Interviewer: The target is an outer membrane beta-barrel protein from a Bdellovibrionales bacterium: MKNLILCAILIFGGLTVNAQEMAVTGGMQTTDVDTDMSGVDLSSGTGFYGGVLGFIEAGDGNYFRSGALISMRSFESNLAGGITYKAELTGIDIPLTYLMMFSENAGVYGGLKLGLNVYEGCSVSGSSLPCIDPDATGMYYSASVGGHFRFVPNFGVEVEFNLGLSEIADDVDYKSSLAAGLVYLF

The starting minibinder is: NDLELLLPGSSPIAVQAARHYAYIIDILRERLEEAEKEGDEEEAEMTRFMIEVLEAKLEAVREFLRRKQ

The two are predicted to dock like this:
């Protein structure tokens, strides 16, 4: 316990010393999934994210880009008769990416994005039968790439593509996610 | 029998799909009986086709659930 607490203090302390910029961000995202459950078709859902990003300078216009984002995701199954099942996942996304700014206004980033599922729910439209919650994984992850663009020094947008590398729920594979949102640096 | 749909370790999304396929099939069987009673062969034929499709989907999901057990 003492060694773990000391390691956490050193990592956190080192992170705070090197941080150059902080940002709040928020936007919309899609989540696309795959399954090998016979007789079941899954499709993408929409959601939102929001939270805090930190940019730690690594020299020459390069940054480590990380943070903690509240992430709301969904995916759907089209059941016959106009009935749609929707799985709903809420969690925390932690980007672990490297940002390369090639001008004052534009850069690209790539790396990993970790997801921690905290809460799961469901809904069904077109039926009076109750829905059954998905069995979400505790953690999921993706390869992440994106663009970072600033209109002014403290305000911009990010667009991001994530390639799923894990399951996201029992018998459901994370396929991909497309995200777009605003970034406010302070 | 749908007892395996309620067992621990069953895929929740597969169970959800099977439950709704069975529900819709029951509705369609009632619709088929009415179409046959009224002599509406065009509606009866369409309804039989829909039941056949959904029964195949339901069996596919049930097979998946059996293999997972």
């Amino acid at each position: 316990m003492k060694n773990l607490i000391l390691c956490a203090i050193l990592i956190f302390g080192g992170l705070t010393v090197n941080a150059q910029e902080m940002a709040v961000t928020g936007g919309m995202q899609t989540t696309d999934v795959d399954t090998d459950m016979s007789g079941v078709d899954l499709s993408s859902g929409t959601g939102f994210y929001g939270g805090v990003l930190g940019f730690i300078e690594a020299g020459d216009g390069n940054y480590f880009r990380s943070g903690a984002l509240i992430s709301m995701r969904s995916f759907e199954s089209n059941l016959a008769g106009g009935i749609t099942y929707k799985a709903e996942l809420t969690g925390i996304d932690i980007p672990l990416t490297y940002l390369m700014m090639f001008s004052e206004n534009a850069g690209v980033y790539g790396g990993l994005k970790l997801g921690l599922n905290v809460y799961e729910g469901c809904s069904v439209s077109g039926s009076s039968l109750p829905c059954i919650d998905p069995d979400a994984t505790g953690m999921y992850y993706s390869a992440s790439v994106g663009g970072h663009f600033r209109f002014v020094p403290n305000f911009g947008v990010e667009v991001e593509f994530n390639l799923g590398l894990s399951e996201i729920a029992d018998d459901v594979d994370y396929k991909s996610s497309l995200a777009a949102g605003l970034v406010y640096l302070f | 029998n749908d007892l395996e749909l309620l067992l621990p370790g069953s895929s929740p999304i597969a169970v959800q799909a099977a439950r709704h396929y069975a529900y819709i099939i029951d509705i369609l069987r009632e619709r088929l009986e009415e179409a046959e009673k009224e002599g509406d062969e065009e509606e009866a034929e369409m309804t039989r086709f829909m039941i056949e499709v959904l029964e195949a989907k339901l069996e596919a999901v049930r097979e998946f659930l059996r293999r997972k057990q």

Designer: All structures and outcomes here are computed predictions, not measurements.

Interviewer: The first round makes the binder mutation I24Y. What happens?

Designer: I24, on helix 2, rests against the target's A80 and I83. The mutation is predicted to be helpful and is kept. Tyrosine holds on to A80 and trades I83 for G81, so a flat ring may suit this patch of small target residues.

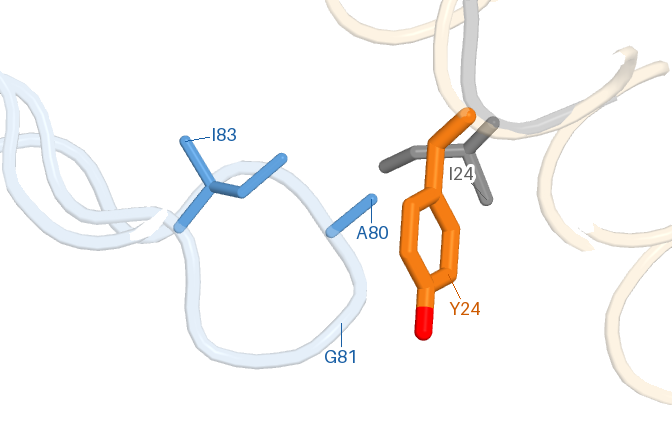
I24Y, with the old side chain gray, the new one orange, and target A80, G81 and I83 blue. Dashes in these pictures mark polar contacts in a single prediction; the description keeps to bonds found in a majority of the models.

Interviewer: Building on that, what about I13F?

Designer: I13, early in helix 2, sits among target M37, F75 and Y85. The variant is a poorer predicted binder, so isoleucine stays. Phenylalanine additionally reaches target L42, A87, P134 and V172, but touching more need not mean fitting better. Its shape may suit this hydrophobic site less well.

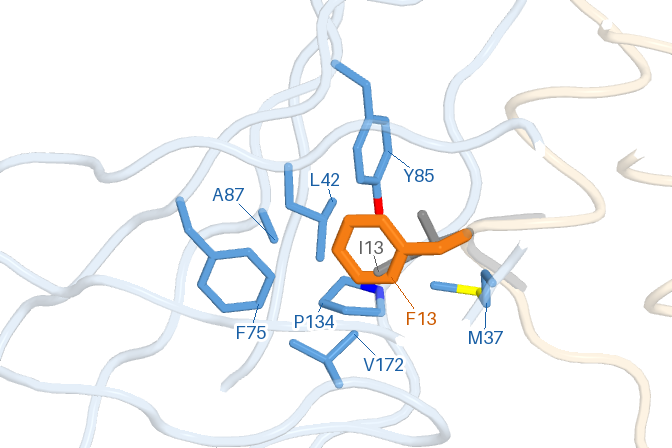
I13F among target residues including M37, L42, F75 and Y85.

Interviewer: How does F64W fare?

Designer: F64, on helix 3, lies against target M37 and D171. The change is predicted to be harmless, with no real gain, and is not kept. Tryptophan adds contact with target S38 and a hydrogen bond to the D36 backbone, while binder A60 loses its bond to S38. These effects may cancel.

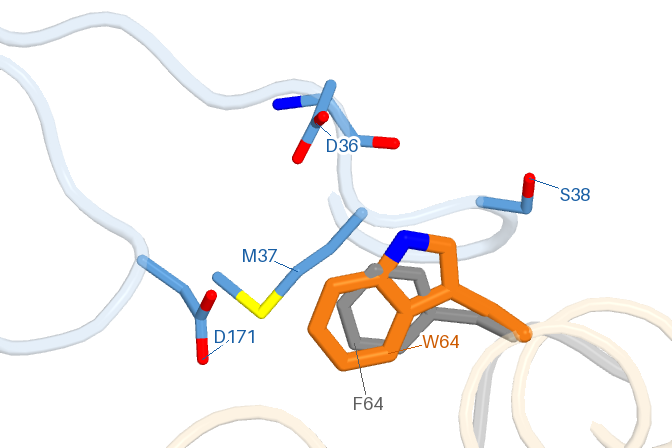
F64W beside target D36, M37, S38 and D171.

Interviewer: And S10A/Y24F/A60V?

Designer: The binder's loop residue S10 grazes target D170, Y24 covers A80 and G81, and A60 touches S38 and hydrogen-bonds to it through its own backbone. The set is predicted to be harmful and is dropped. A10 and F24 keep similar contacts, but V60 lacks the S38 bond, and binder K68 loses its salt bridge to D170. Those polar losses may matter, though no single mutation can be blamed.

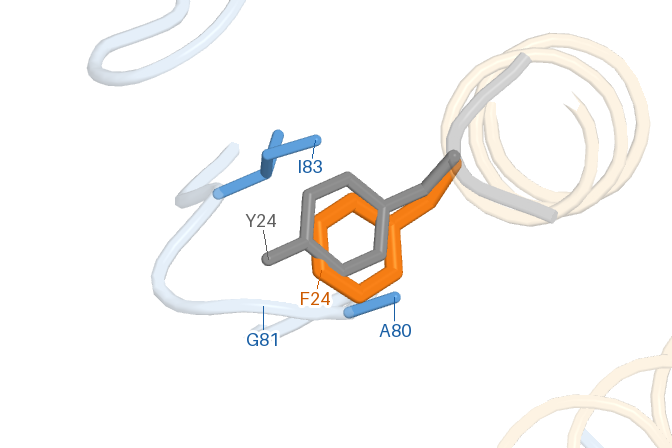
Y24F with target A80, G81 and I83.

Interviewer: What comes of L3D/L7A/R67K?

Designer: These sit in helix 1, a loop and helix 3, and none touches the target consistently. The result is a better predicted binder and becomes the best design so far. The new residues make no lasting target contact either, so the contacts do not explain the gain.

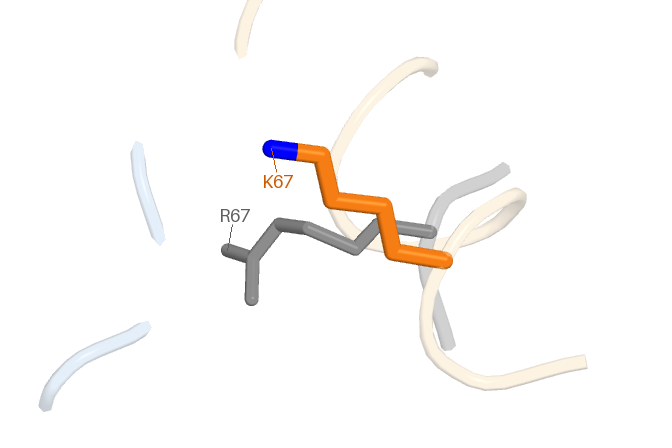
R67K, with no target residue close enough to draw.

Interviewer: What about Y24V/F64Y/K68R?

Designer: Binder Y24 covers target A80 and G81, F64 meets M37 and D171, and K68, on helix 3, forms salt bridges with D170 and D171. Together the mutations are predicted to be harmful, and none is kept. Arginine preserves both bridges and Y64 adds a hydrogen bond to D171, but valine no longer reaches G81. That reduced coverage is one possible cause.

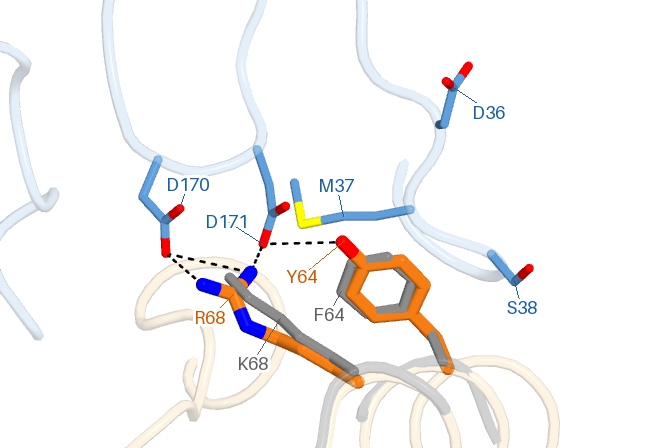
F64Y/K68R near target M37, D170 and D171.

Interviewer: How does I13V/Q16M/Y21R turn out?

Designer: All lie on helix 2. I13 touches target M37, F75, Y85 and P134. Q16 meets target Y85, C131 and I132, bonding to the I132 backbone, while Y21 touches L79 and bonds to the G39 backbone. This is a poorer predicted binder and is set aside. Valine keeps only M37, and methionine adds L79 but cannot make glutamine's bond. Arginine bonds to the G39 and L79 backbones, apparently without making up for those losses.

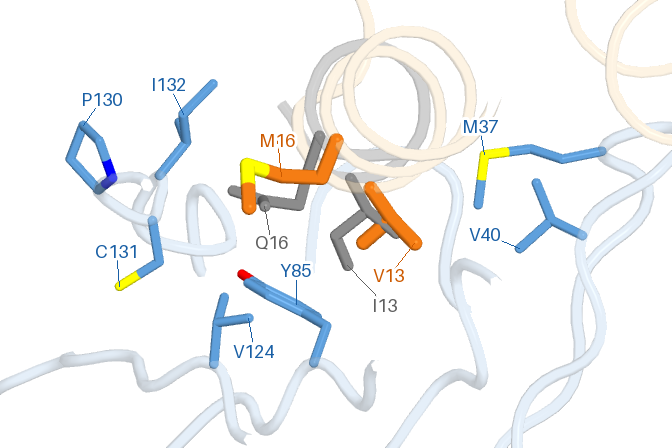
I13V/Q16M with target M37, Y85, C131 and I132.

Interviewer: And Y21N/Y23F/L54E?

Designer: Binder Y21 spans target G39 and L79, nearby Y23 leans on L129, and L54, on helix 3, meets A80. The combination is predicted to be harmful and is discarded. F23 retains L129, but E54 only brushes A80, and N21 touches A80 in place of its former partners. Asparagine is perhaps too short to bond to G39.

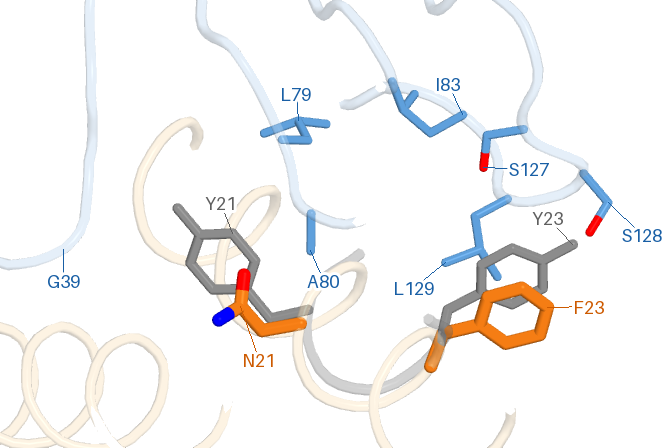
Y21N/Y23F near target G39, L79, A80 and L129.

Interviewer: What does S10Y/Y23H/V61Y do?

Designer: Binder S10 skims target D170, Y23 touches L129, and V61, on helix 3, sits against G39. The variant is a far poorer predicted binder and is not kept. It has no reliable placement on the target, so its contacts are unknown. Crowding by tyrosine near G39 is only a guess.

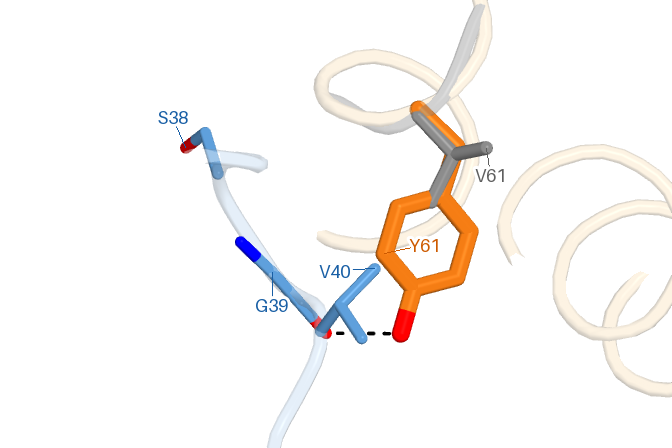
V61Y with target S38, G39 and V40.

Interviewer: How about R19L/V61A/F64L?

Designer: R19, on helix 2, lies against target I132, while V61 meets G39 and F64 meets M37 and D171. This set is predicted to be very harmful and is dropped. Again the binder's position is uncertain. All three side chains shrink, which might remove support from both helices at once.

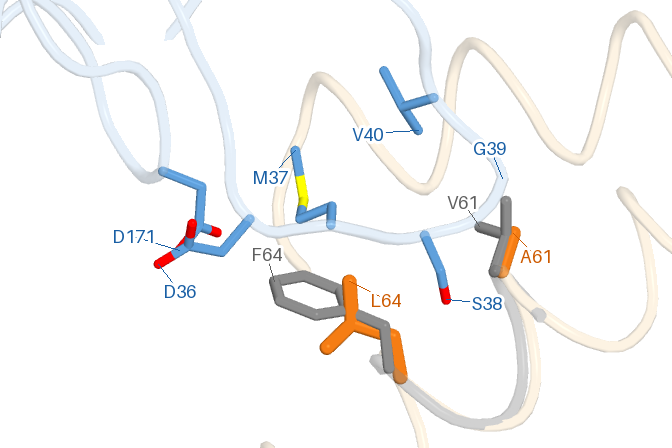
V61A/F64L near target M37, G39 and D171.

Interviewer: What happens with H20V/L54T?

Designer: H20, on helix 2, touches target L79, I83, V124 and L129 and hydrogen-bonds to S127, while binder L54 touches A80. This is a far better predicted binder, and both mutations carry forward. Valine keeps L79, I83 and L129, and threonine hardly reaches A80. Binder Q16 gains target V124 and a bond to the P130 backbone, and Y21 gains A80. A compact nonpolar residue at 20 may suit these greasy surroundings and let its neighbours settle in, though its effect is not separated from that of L54T.

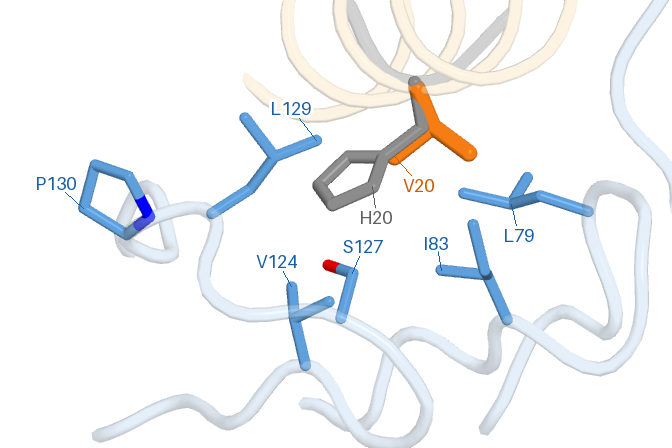
H20V among target L79, I83, V124, S127, L129 and P130.

Interviewer: And A14L/V15A?

Designer: On helix 2, A14 has only glancing contact with target M37, and V15 rests on I132. The pair is predicted to be harmful and is left out. Leucine engages target M37 and V40, but alanine nearly loses I132. Binder S11 also loses its hydrogen bond to target D171, and I13 its contact with P134, suggesting a shift at this end of the helix.

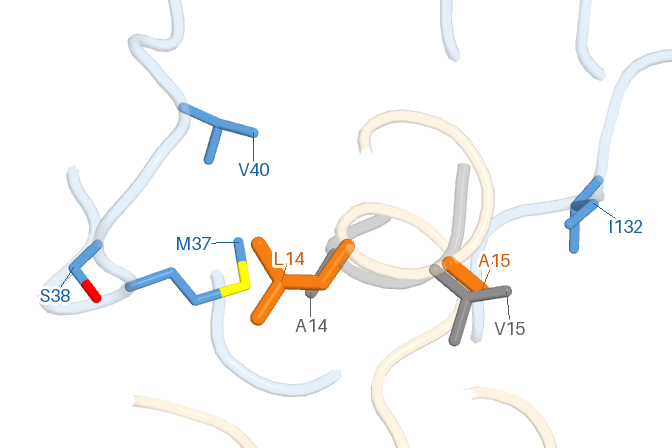
A14L/V15A with target M37, S38, V40 and I132.

Interviewer: What comes of I13Y/A60K/F64L?

Designer: Binder I13 occupies its hydrophobic site, A60 bonds to target S38, and F64 covers D36, M37 and D171. The result is a much poorer predicted binder and is rejected. Tyrosine adds target V172, but K60 lacks the S38 bond and leucine keeps only M37. Binder S11 also loses its bond to D171. A looser hold on these target loops may contribute.

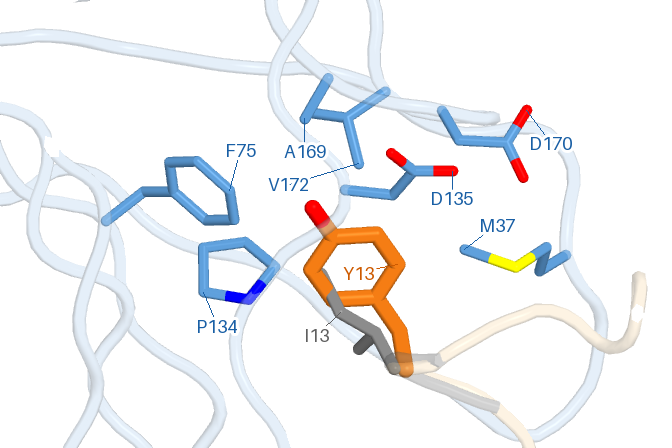
I13Y near target M37, F75, P134 and V172.

Interviewer: What about V15L?

Designer: Binder V15 touches target I132. The swap is predicted to be harmless but offers no advantage, so valine remains. Leucine makes the same contact, suggesting that either aliphatic side chain serves here.

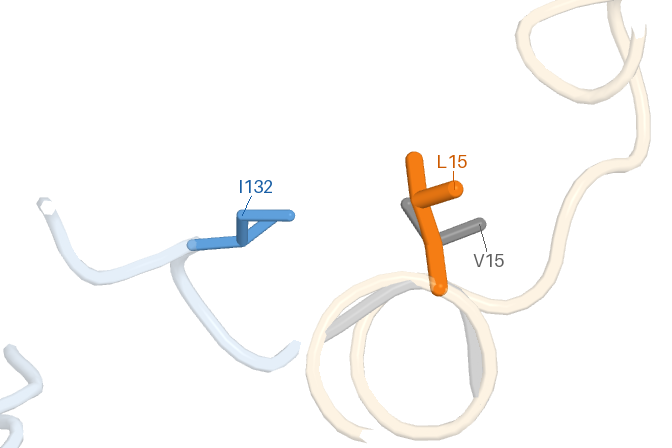
V15L beside target I132.

Interviewer: How does I13F fare in the best design so far?

Designer: Binder I13 contacts target M37, F75, Y85 and P134. This time the mutation is predicted to be very harmful, and isoleucine stays. The ring keeps only Y85, turning to target V40, L42 and S77. Binder K57 loses its bond to the target's L79 backbone, Q16 loses V124, and V61 loses G39. The ring probably fits poorly enough to disturb the wider interface.

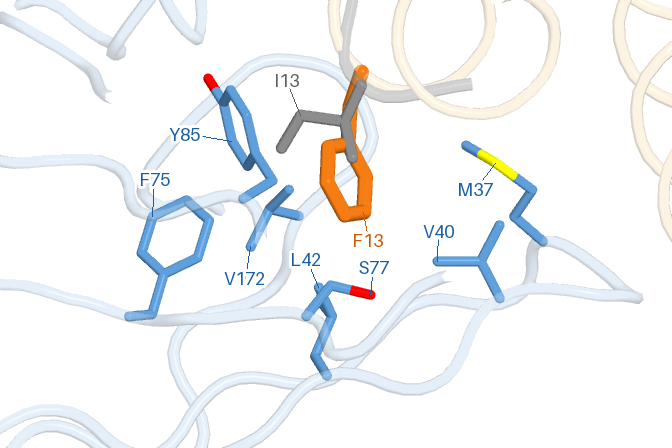
I13F with target M37, V40, L42, F75, S77 and Y85.

Interviewer: And I13T/Q16D/Y21L?

Designer: Binder I13 sits in the same site, Q16 bonds to the target backbone at P130 and I132, and Y21 bonds to G39 while touching L79 and A80. This is a far poorer predicted binder and is dropped. No dependable arrangement of the complex emerges. Making position 13 more polar while removing two hydrogen-bonding donors could plausibly be responsible.

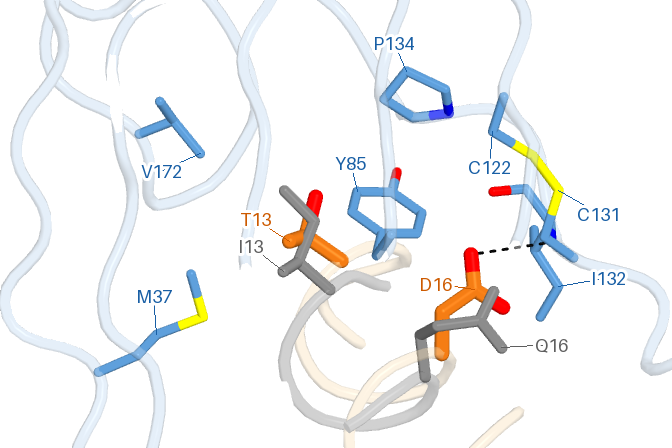
I13T/Q16D near target M37, Y85, C131 and I132.

Interviewer: What does Y24L/V61N do?

Designer: Binder Y24 covers target A80 and G81, and V61 meets G39. The pair is predicted to be harmful and is not adopted. Leucine keeps both partners, while asparagine exchanges G39 for a hydrogen bond to the target's S38 backbone. That bond may not repay the lost packing, or the ring at 24 may be missed.

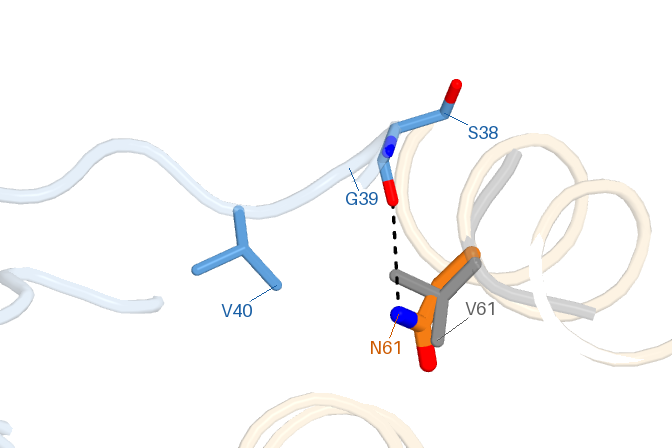
V61N beside target S38, G39 and V40.

Interviewer: Which design is best overall?

Designer: The one carrying L3D/L7A/H20V/I24Y/L54T/R67K. It is a far better predicted binder than the start, with a confidently modelled interface: NDDELLAPGSSPIAVQAARVYAYYIDILRERLEEAEKEGDEEEAEMTRFMIEVTEAKLEAVREFLRKKQ

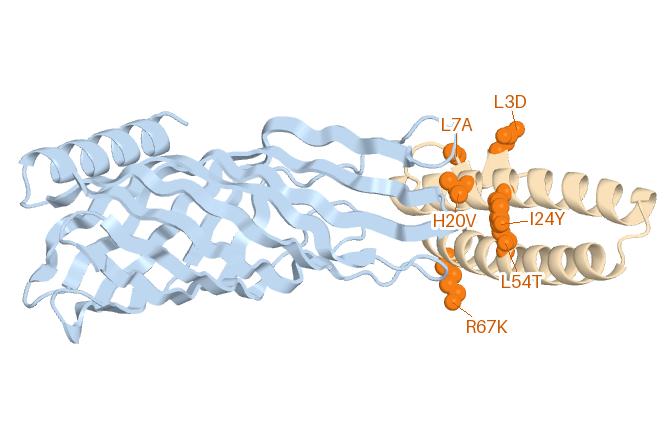
The final complex, with the target pale blue, the binder pale orange, and side chains that differ from the start as orange spheres.

Interviewer: What does this target want from a binder?

Designer: The predictions favor closely fitted nonpolar side chains along helix 2: isoleucine at 13 against target M37, F75, Y85 and P134, valine or leucine at 15 against I132, and tyrosine at 24 over A80 and G81. They also favor valine at 20 against target L79, I83 and L129, at least alongside threonine at 54.

Hydrogen bonds accompany this packing, from binder Q16 to the target backbone at P130 and I132, and from Y21 to G39. On helix 3, the favored design keeps the small A60 and V61 against target S38 and G39, an aromatic residue at 64 over M37, and a positive charge at 68 beside D170 and D171. Most of these preferences are tentative, since they come from combined mutations.

The predictions argue against phenylalanine at 13 and, less directly, against leucine at 64, replacing V61, or giving up the backbone bonds. They favor preserving this fit over simply touching more of the target.